Side-chain substitutions in a minibinder against a mini-circle protein

The starting design was a 66-residue minibinder with three helices. It rested mainly by its third helix on the helices and loops of a mini-circle protein from Actinomycetota, shown here as what may be a single domain.

Target sequence: MAENDTTTDTTSGTTSDTPWEPPLAGTEEQALLGALDRLRATFRYKADGLDAAGLTTRVGSSALTLGGLLKHLAANEDHKFSVKLSGAPMDPVWADNGWDDSDDWEFESAGDDSPEQLYALYDGAVARARASLAAALGDRGPDAMAHVSDGEGHHANIRRLVLDQIEEYGRHTGQADLLREAVDGRVGEDPPPGWQPVSGAWTWPTR

Starting binder sequence: MPEVLRRLRAAYERKALREPDPERRRRRLAAARLIAELIQEDAEALGMTDRQIRSNYRFSMKFARF

Folding the sequences together gives this model.
Amino acid sequence: MAENDTTTDTTSGTTSDTPWEPPLAGTEEQALLGALDRLRATFRYKADGLDAAGLTTRVGSSALTLGGLLKHLAANEDHKFSVKLSGAPMDPVWADNGWDDSDDWEFESAGDDSPEQLYALYDGAVARARASLAAALGDRGPDAMAHVSDGEGHHANIRRLVLDQIEEYGRHTGQADLLREAVDGRVGEDPPPGWQPVSGAWTWPTR
Amino acid sequence: MPEVLRRLRAAYERKALREPDPERRRRRLAAARLIAELIQEDAEALGMTDRQIRSNYRFSMKFARF
């Protein structure tokens, strides 16, 4: 059945086994948001379903852990898509960060959080970031201006913030690949078709 | 400027002044000051609490490029 004509179940869009995959020929906005959401999902796949031992596993002399990456990316998502995008307060979940903490605070402190807390931090941050982006995009799409500026009246636009976050994930998902492999041998870039997270409160974007 | 924000800026300025590299020192000082100005405007517009101001400032400094 090479053509898939029968059934189509090539209605793949309605019951998609790969909800992270953006359309091949979307608008620029769809491509940017889709690339970001695919990175969120594939990163989450690498961090998913682990206990404290798995989330605190290190490779070599690096201080990186999957728990630290969950916390780091959660903070980055909330900051970028609330504070930078709209000038809004960080979510109350971050209220207990310490004064003058180390530059590596999230990695150093993630071991004190339970797995449930780490997944909730990340999944909550992603959900808030999606809502903030949806509210800000409007008719101008990625050209819409963000709140953050250089102090000389030059503002970032949403395109720049999304690209910066895509870059952030590119670096950190590669780190997550190696960390996950060290934990239980999971390899590969994409989740298997039909994958659903078994930890946390992950939600798929609505499109 | 809210007192919490003035104290945060001053603390980060002191930390920046301990940076031995002159270019990084300049960037850190500039970031501490710019972020305080931006958050002052946000705090006034949104009626932010001291906890919100502290969190926004610290994470803005954390994610600033130096």
């Amino acid at each position: 059945m090479a053509e898939n004509d029968t059934t189509t179940d090539t209605t793949s869009g309605t019951t998609s086994d790969t909800p992270w995959e953006p359309p091949l020929a979307g608008t620029e906005e769809q491509a940017l948001l889709g690339a970001l959401d695919r990175l969120r999902a594939t990163f989450r796949y690498k961090a998913d379903g682990l206990d404290a031992a798995g989330l605190t596993t290190r490779v070599g002399s690096s201080a990186l852990t999957l728990g630290g990456l969950l916390k780091h990316l959660a903070a980055n998502e909330d900051h970028k898509f609330s504070v930078k995008l709209s000038g809004a307060p960080m979510d109350p979940v971050w209220a207990d960060n310490g004064w003058d903490d180390s530059d590596d605070w999230e990695f150093e402190s993630a071991g004190d959080d339970s797995p449930e807390q780490l997944y909730a931090l990340y999944d909550g941050a992603v959900a808030r970031a999606r809502a903030s982006l949806a509210a800000a995009l409007g008719d101008r799409g990625p050209d819409a201006m963000a709140h953050v500026s250089d102090g000389e009246g030059h503002h970032a636009n949403i395109r720049r913030l999304v690209l910066d976050q895509i870059e952030e994930y590119g670096r950190h998902t590669g780190q997550a690949d190696l960390l996950r492999e060290a934990v239980d041998g999971r390899v590969g870039e994409d989740p298997p078709p039909g994958w659903q997270p078994v930890s946390g409160a992950w939600t798929w974007p609505t499109r | 400027m809210p007192e919490v924000l003035r104290r945060l800026r001053a603390a980060y300025e002191r930390k920046a002044l301990r940076e031995p590299d002159p270019e990084r020192r300049r960037r850190r000082l500039a970031a501490a000051r710019l972020i305080a100005e931006l958050i002052q405007e946000d705090a006034e517009a949104l009626g932010m609490t001291d906890r919100q101001i502290r969190s926004n400032y610290r994470f803005s400094m954390k994610f600033a490029r130096f």

All structures and binding outcomes described here were computational predictions, and none was measured.

On the binder's third helix, Phe59 lay among the target's Ala75, His79, Met90, Trp94 and Trp105, with Phe63 nearby on the same target helix as His79. The binder's Arg51, Arg58 and Lys62 formed salt bridges with the target's Asp96, Asp101 and Glu106, respectively. The second helix reached the target loop around His147, and the first touched the target's Trp99. Each variant was made from the current lead, initially this design, and compared with it.

Changing the binder's Phe59 to Trp left predicted binding about the same. The larger ring kept most of the pocket, giving up the target's His79 while reaching Gly98 and Trp99. Elsewhere, the binder's Arg58 lost a backbone hydrogen bond to the target. Gains and losses may have cancelled, and the lead was retained.

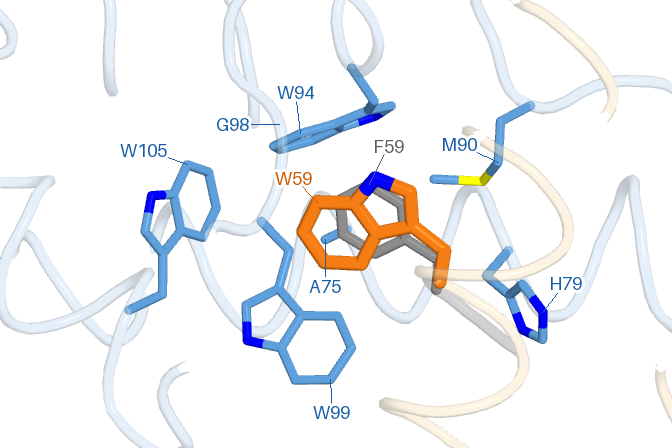
Phe59 to Trp beside the target's His79, Met90, Trp94 and Trp99, with the old side chain gray, the new one orange and target residues blue. These views use one predicted model apiece and draw its polar contacts as dashes; the text counts only contacts that most of the models share.

Substituting the binder's Leu34 to Ala had no appreciable predicted effect. Leucine had lain against the target's Asp150, whereas alanine only grazed Gly151. A hydrocarbon side chain beside an acidic loop residue probably contributed little. The substitution was not kept.

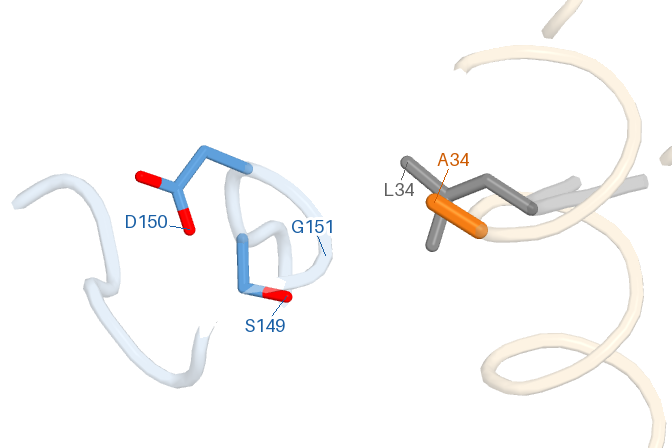
Leu34 to Ala near the target's Ser149, Asp150 and Gly151.

A variant combining Pro2 to Ser, Leu34 to Ala and Asp42 to His was a much poorer predicted binder. Position 2 had no lasting target contact in either form, and Ala34 had none. Aspartate at 42 had touched the target's Gly87 and hydrogen-bonded to His147; histidine lay on Ala88 and Pro89 instead, and the binder shifted. Since Ala34 alone had been neutral, the bulkier residue at 42 was a plausible but unproven cause.

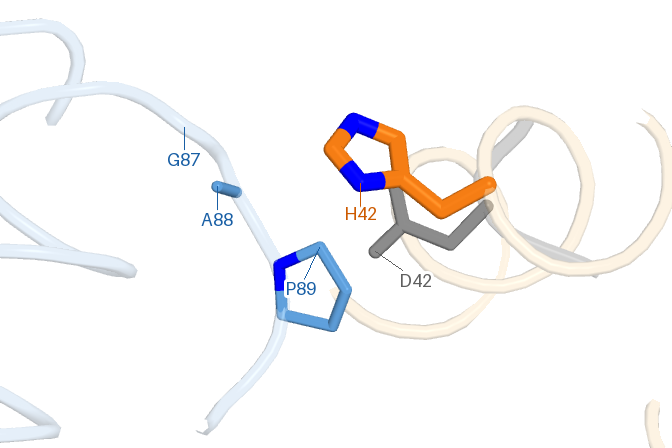
Asp42 to His near the target's Gly87, Ala88 and Pro89, with the old binder laid onto the new pose.

With Asp42 to Gln, Arg58 to Tyr and Lys62 to Val in the binder, the modelled interface deteriorated severely. No reliable placement emerged. Arginine and lysine had paired with the target's Asp101 and Glu106, and neither replacement could form a salt bridge. Removing positive charge opposite an acidic loop may have been costly, although the three substitutions were not separated.

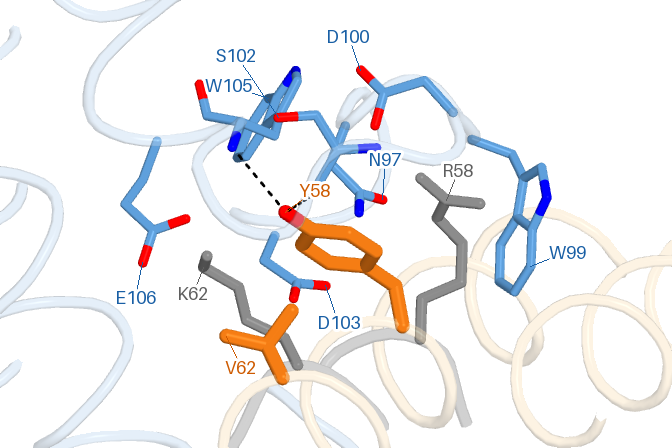
Arg58 to Tyr and Lys62 to Val near the target's Trp99, Asp103 and Glu106.

The binder's Phe59 to Tyr was far inferior by the score. Adding just a hydroxyl left the binding position uncertain. Phenylalanine had been surrounded by largely nonpolar target side chains, including Met90 and Trp94, where a buried hydroxyl might have lacked room or a hydrogen-bonding partner.

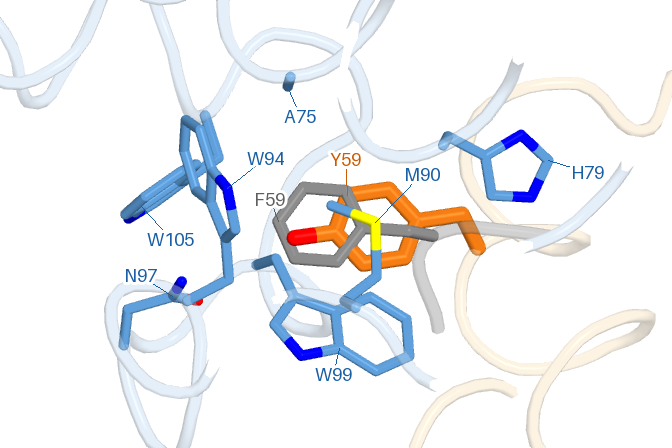
Phe59 to Tyr among the target's Ala75, His79, Met90, Trp94 and Trp105.

For Arg7 to Glu, Tyr12 to Trp and Lys62 to Tyr together, the predicted effect was strongly negative. The model could not place this binder with confidence. Only Lys62 of the three had consistently engaged the target, through the Asp103 backbone and Glu106. Its loss was again suspect, though the first-helix substitutions could have disturbed the binder's own fold.

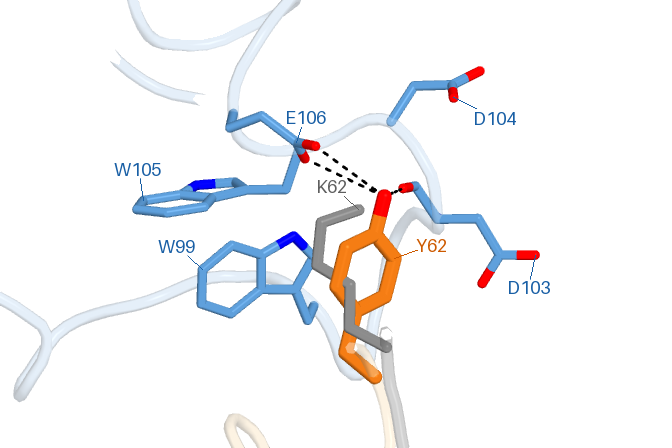
Lys62 to Tyr near the target's Trp99, Asp103 and Glu106.

Changing the binder's Phe59 to Leu gave a much poorer predicted binder. No dependable complex was obtained. Leucine preserved hydrophobicity but lacked the broad, flat ring that had met the target's His79, Trp94 and Trp105, suggesting that shape mattered as well.

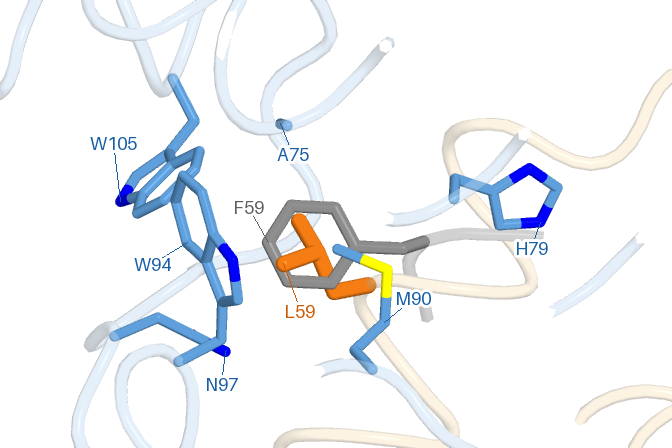
Phe59 to Leu among the target's His79, Met90, Trp94 and Trp105.

The modelled interface improved with the binder's Ala64 to Leu. Neither residue made steady target contact from this position just beyond the third helix. The neighboring Arg65 gained a backbone hydrogen bond to the target's Lys84 but also approached the like-charged Arg171, and the binder's Phe59 reached the target's Gly98. These contacts offered no clear explanation, so the effect was probably indirect. This variant became the current lead.

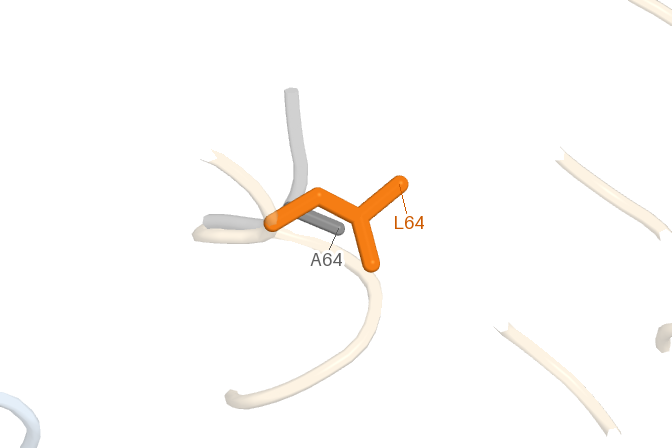
Ala64 to Leu, with no target residue close enough to be drawn.

A variant with Met48 to Ile, Gln52 to Ile and Met61 to Leu scored far below the current lead. Its placement was unresolved. The binder's Met48 and Gln52 had both rested on the target's Pro89, while Met61 had only brushed Trp99. Branched isoleucines may have fitted the proline less well than long, flexible side chains, but no single substitution could be blamed.

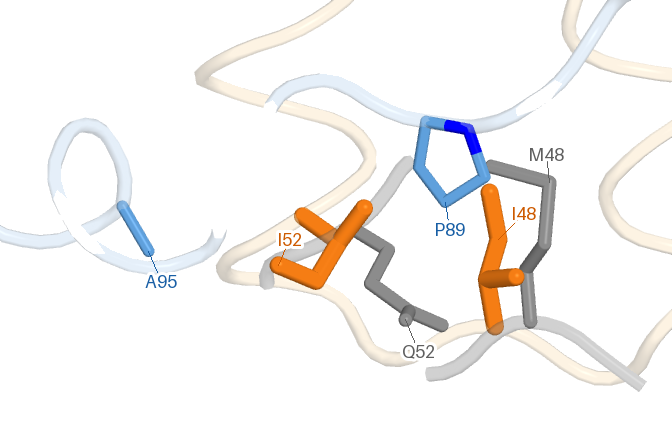
Gln52 to Ile and Met48 to Ile near the target's Pro89 and Ala95.

The combination of Leu34 to Ile, Leu38 to Ile and Gln52 to Phe had a large negative predicted effect. Again no convincing complex formed. The binder's leucines had met the target at Asp150 and, faintly, Ser149, and Gln52 had lain on Pro89. Isoleucine suits a helix less well than leucine, and phenylalanine may have crowded the proline; either could have contributed.

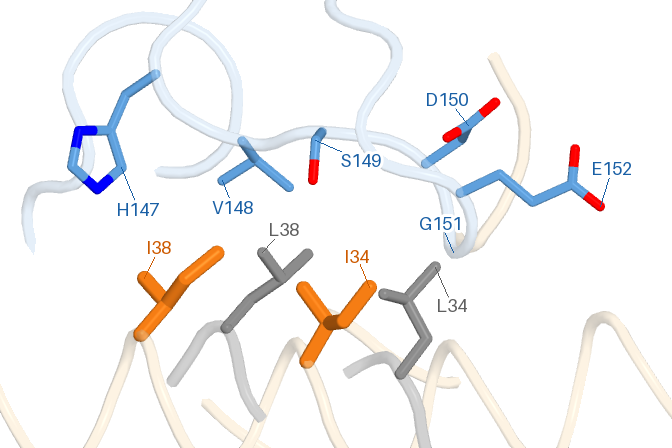
Leu34 to Ile and Leu38 to Ile beside the target loop from His147 to Glu152.

Phe59 to Trp, now made in the binder carrying Leu64, was markedly inferior by the score. Tryptophan again lost the target's His79, and this time it also lost Gly98 and Trp99 while touching Asn97. The binder's Asn56 left the target's Val83, and new contacts elsewhere evidently did not compensate. Tolerance of the larger ring thus seemed to depend on the surrounding design.

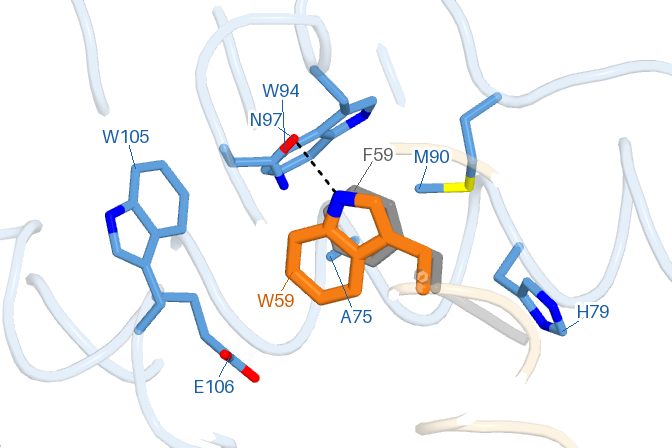
Phe59 to Trp among the target's His79, Met90, Trp94, Asn97 and Trp105.

When the binder's Phe59 was changed to Asn, the modelled interface deteriorated sharply. The binder had no well-defined position. A small polar amide probably could neither fill the space between the target's Met90 and tryptophans nor repay the cost of shedding water there.

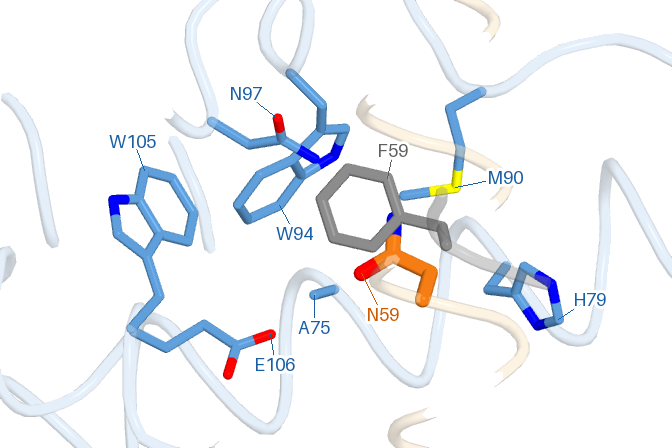
Phe59 to Asn among the target's Ala75, His79, Met90, Trp94 and Trp105.

Asp42 to Gly, Leu46 to His and Ser55 to Thr together gave a better predicted binder. Glycine gave up the hydrogen bond to the target's His147, showing that bond to be dispensable here, and the backbone of the binder's Leu38 bonded to His147 instead. Where Leu46 had only skimmed the target, histidine hydrogen-bonded to the Ser86 backbone and lay against Ala88 and Pro89. Threonine, with its extra methyl, extended serine's contact with the target's Met90 to Trp94 and Ala95. The credit could not be divided, and all three passed into the current lead.

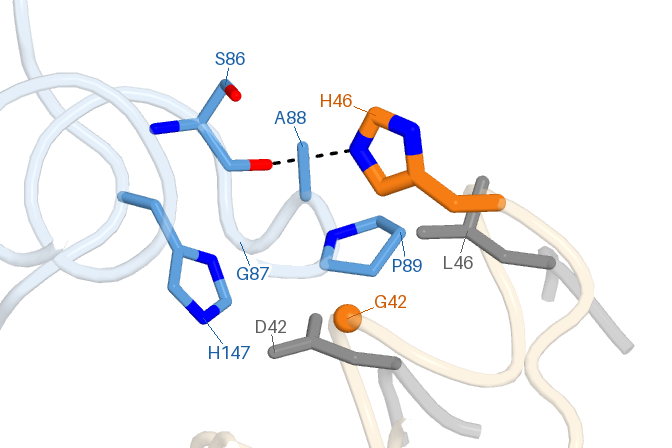
Leu46 to His and Asp42 to Gly near the target's Ser86, Gly87, Ala88, Pro89 and His147.

The predicted effect of the binder's Leu38 to Glu was positive. Glutamate preserved the backbone bond to the target's His147 and the packing on Val148, and added hydrogen bonds to the backbone and side chain of Ser149. A carboxylate could accept these bonds where leucine could not, which probably explained the gain. The binder's Arg27 also formed a salt bridge with the target's Glu152. This substitution was carried forward.

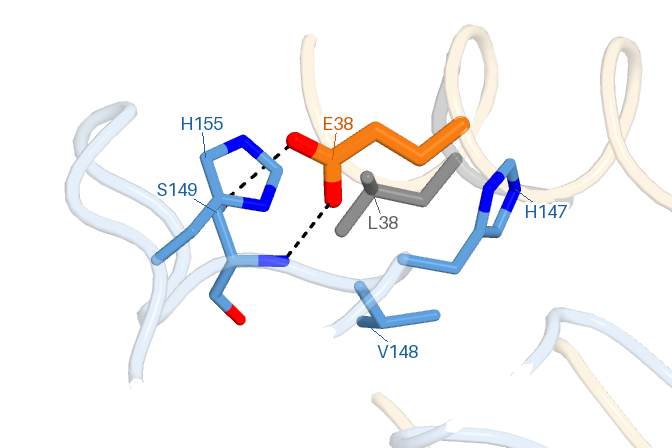
Leu38 to Glu beside the target's His147, Val148, Ser149 and His155.

A variant with Leu34 to Ala, Ser60 to Gly and Phe63 to Lys was far inferior by the score. Alanine lost leucine's contact with the target's Glu152, and glycine lost serine's hydrogen bond to His79. Lysine abandoned the ring's packing on the target's Ala75, Asn76 and His79 for a salt bridge with Glu168, and the binder moved. Ala34 had earlier been neutral, so the losses around His79 were the likelier cause, though this was not isolated.

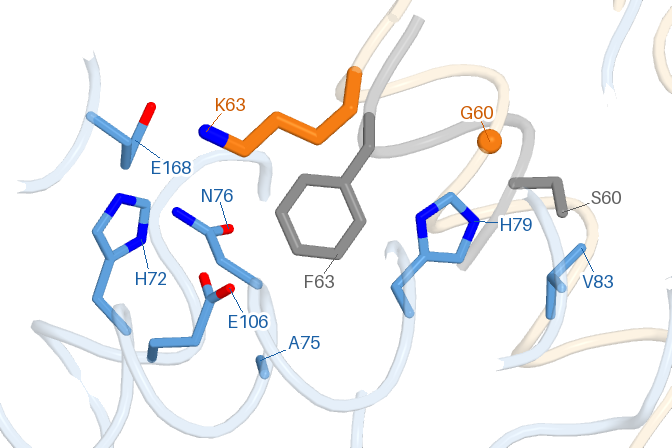
Phe63 to Lys and Ser60 to Gly near the target's Ala75, Asn76, His79 and Glu168.

The best design overall therefore carried Leu38 to Glu, Asp42 to Gly, Leu46 to His, Ser55 to Thr and Ala64 to Leu. It was a far better predicted binder than the start, with a confidently modelled interface.

Final binder sequence: MPEVLRRLRAAYERKALREPDPERRRRRLAAARLIAEEIQEGAEAHGMTDRQIRTNYRFSMKFLRF

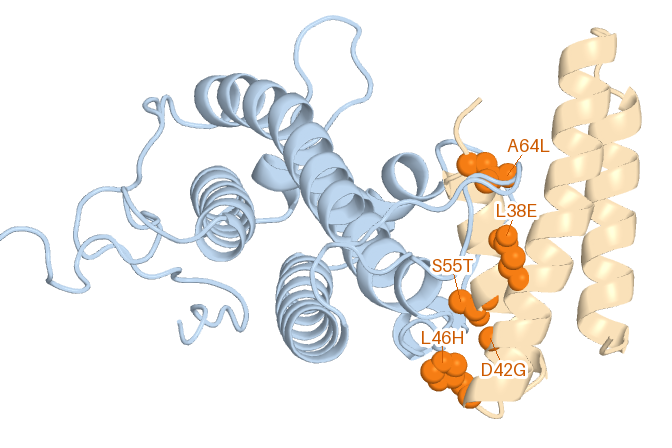
The whole final complex, with the target pale blue, the binder pale orange and side chains that differ from the start as orange spheres.

For this target, the predictions most clearly favored phenylalanine at binder position 59, against the target's His79, Met90, Trp94 and Trp99. Tyrosine, leucine and asparagine were strongly disfavored there, and tryptophan was at best neutral. Single substitutions also supported a hydrogen-bond acceptor, glutamate, at binder position 38 facing the target's Ser149, and leucine at binder position 64 for less evident reasons.

On the weaker evidence of combined substitutions, the predictions favored keeping the binder's Ser60 and Phe63 beside the target's His79, basic side chains at 58 and 62 toward its acidic loop, and flexible Met48 and Gln52 on its Pro89. They also favored the binder's Gly42, His46 and Thr55 as a set. The changes to avoid, by the same predictions, were those that removed these charges, put branched or bulky residues at 52, or traded the aromatic packing at 63 for a salt bridge.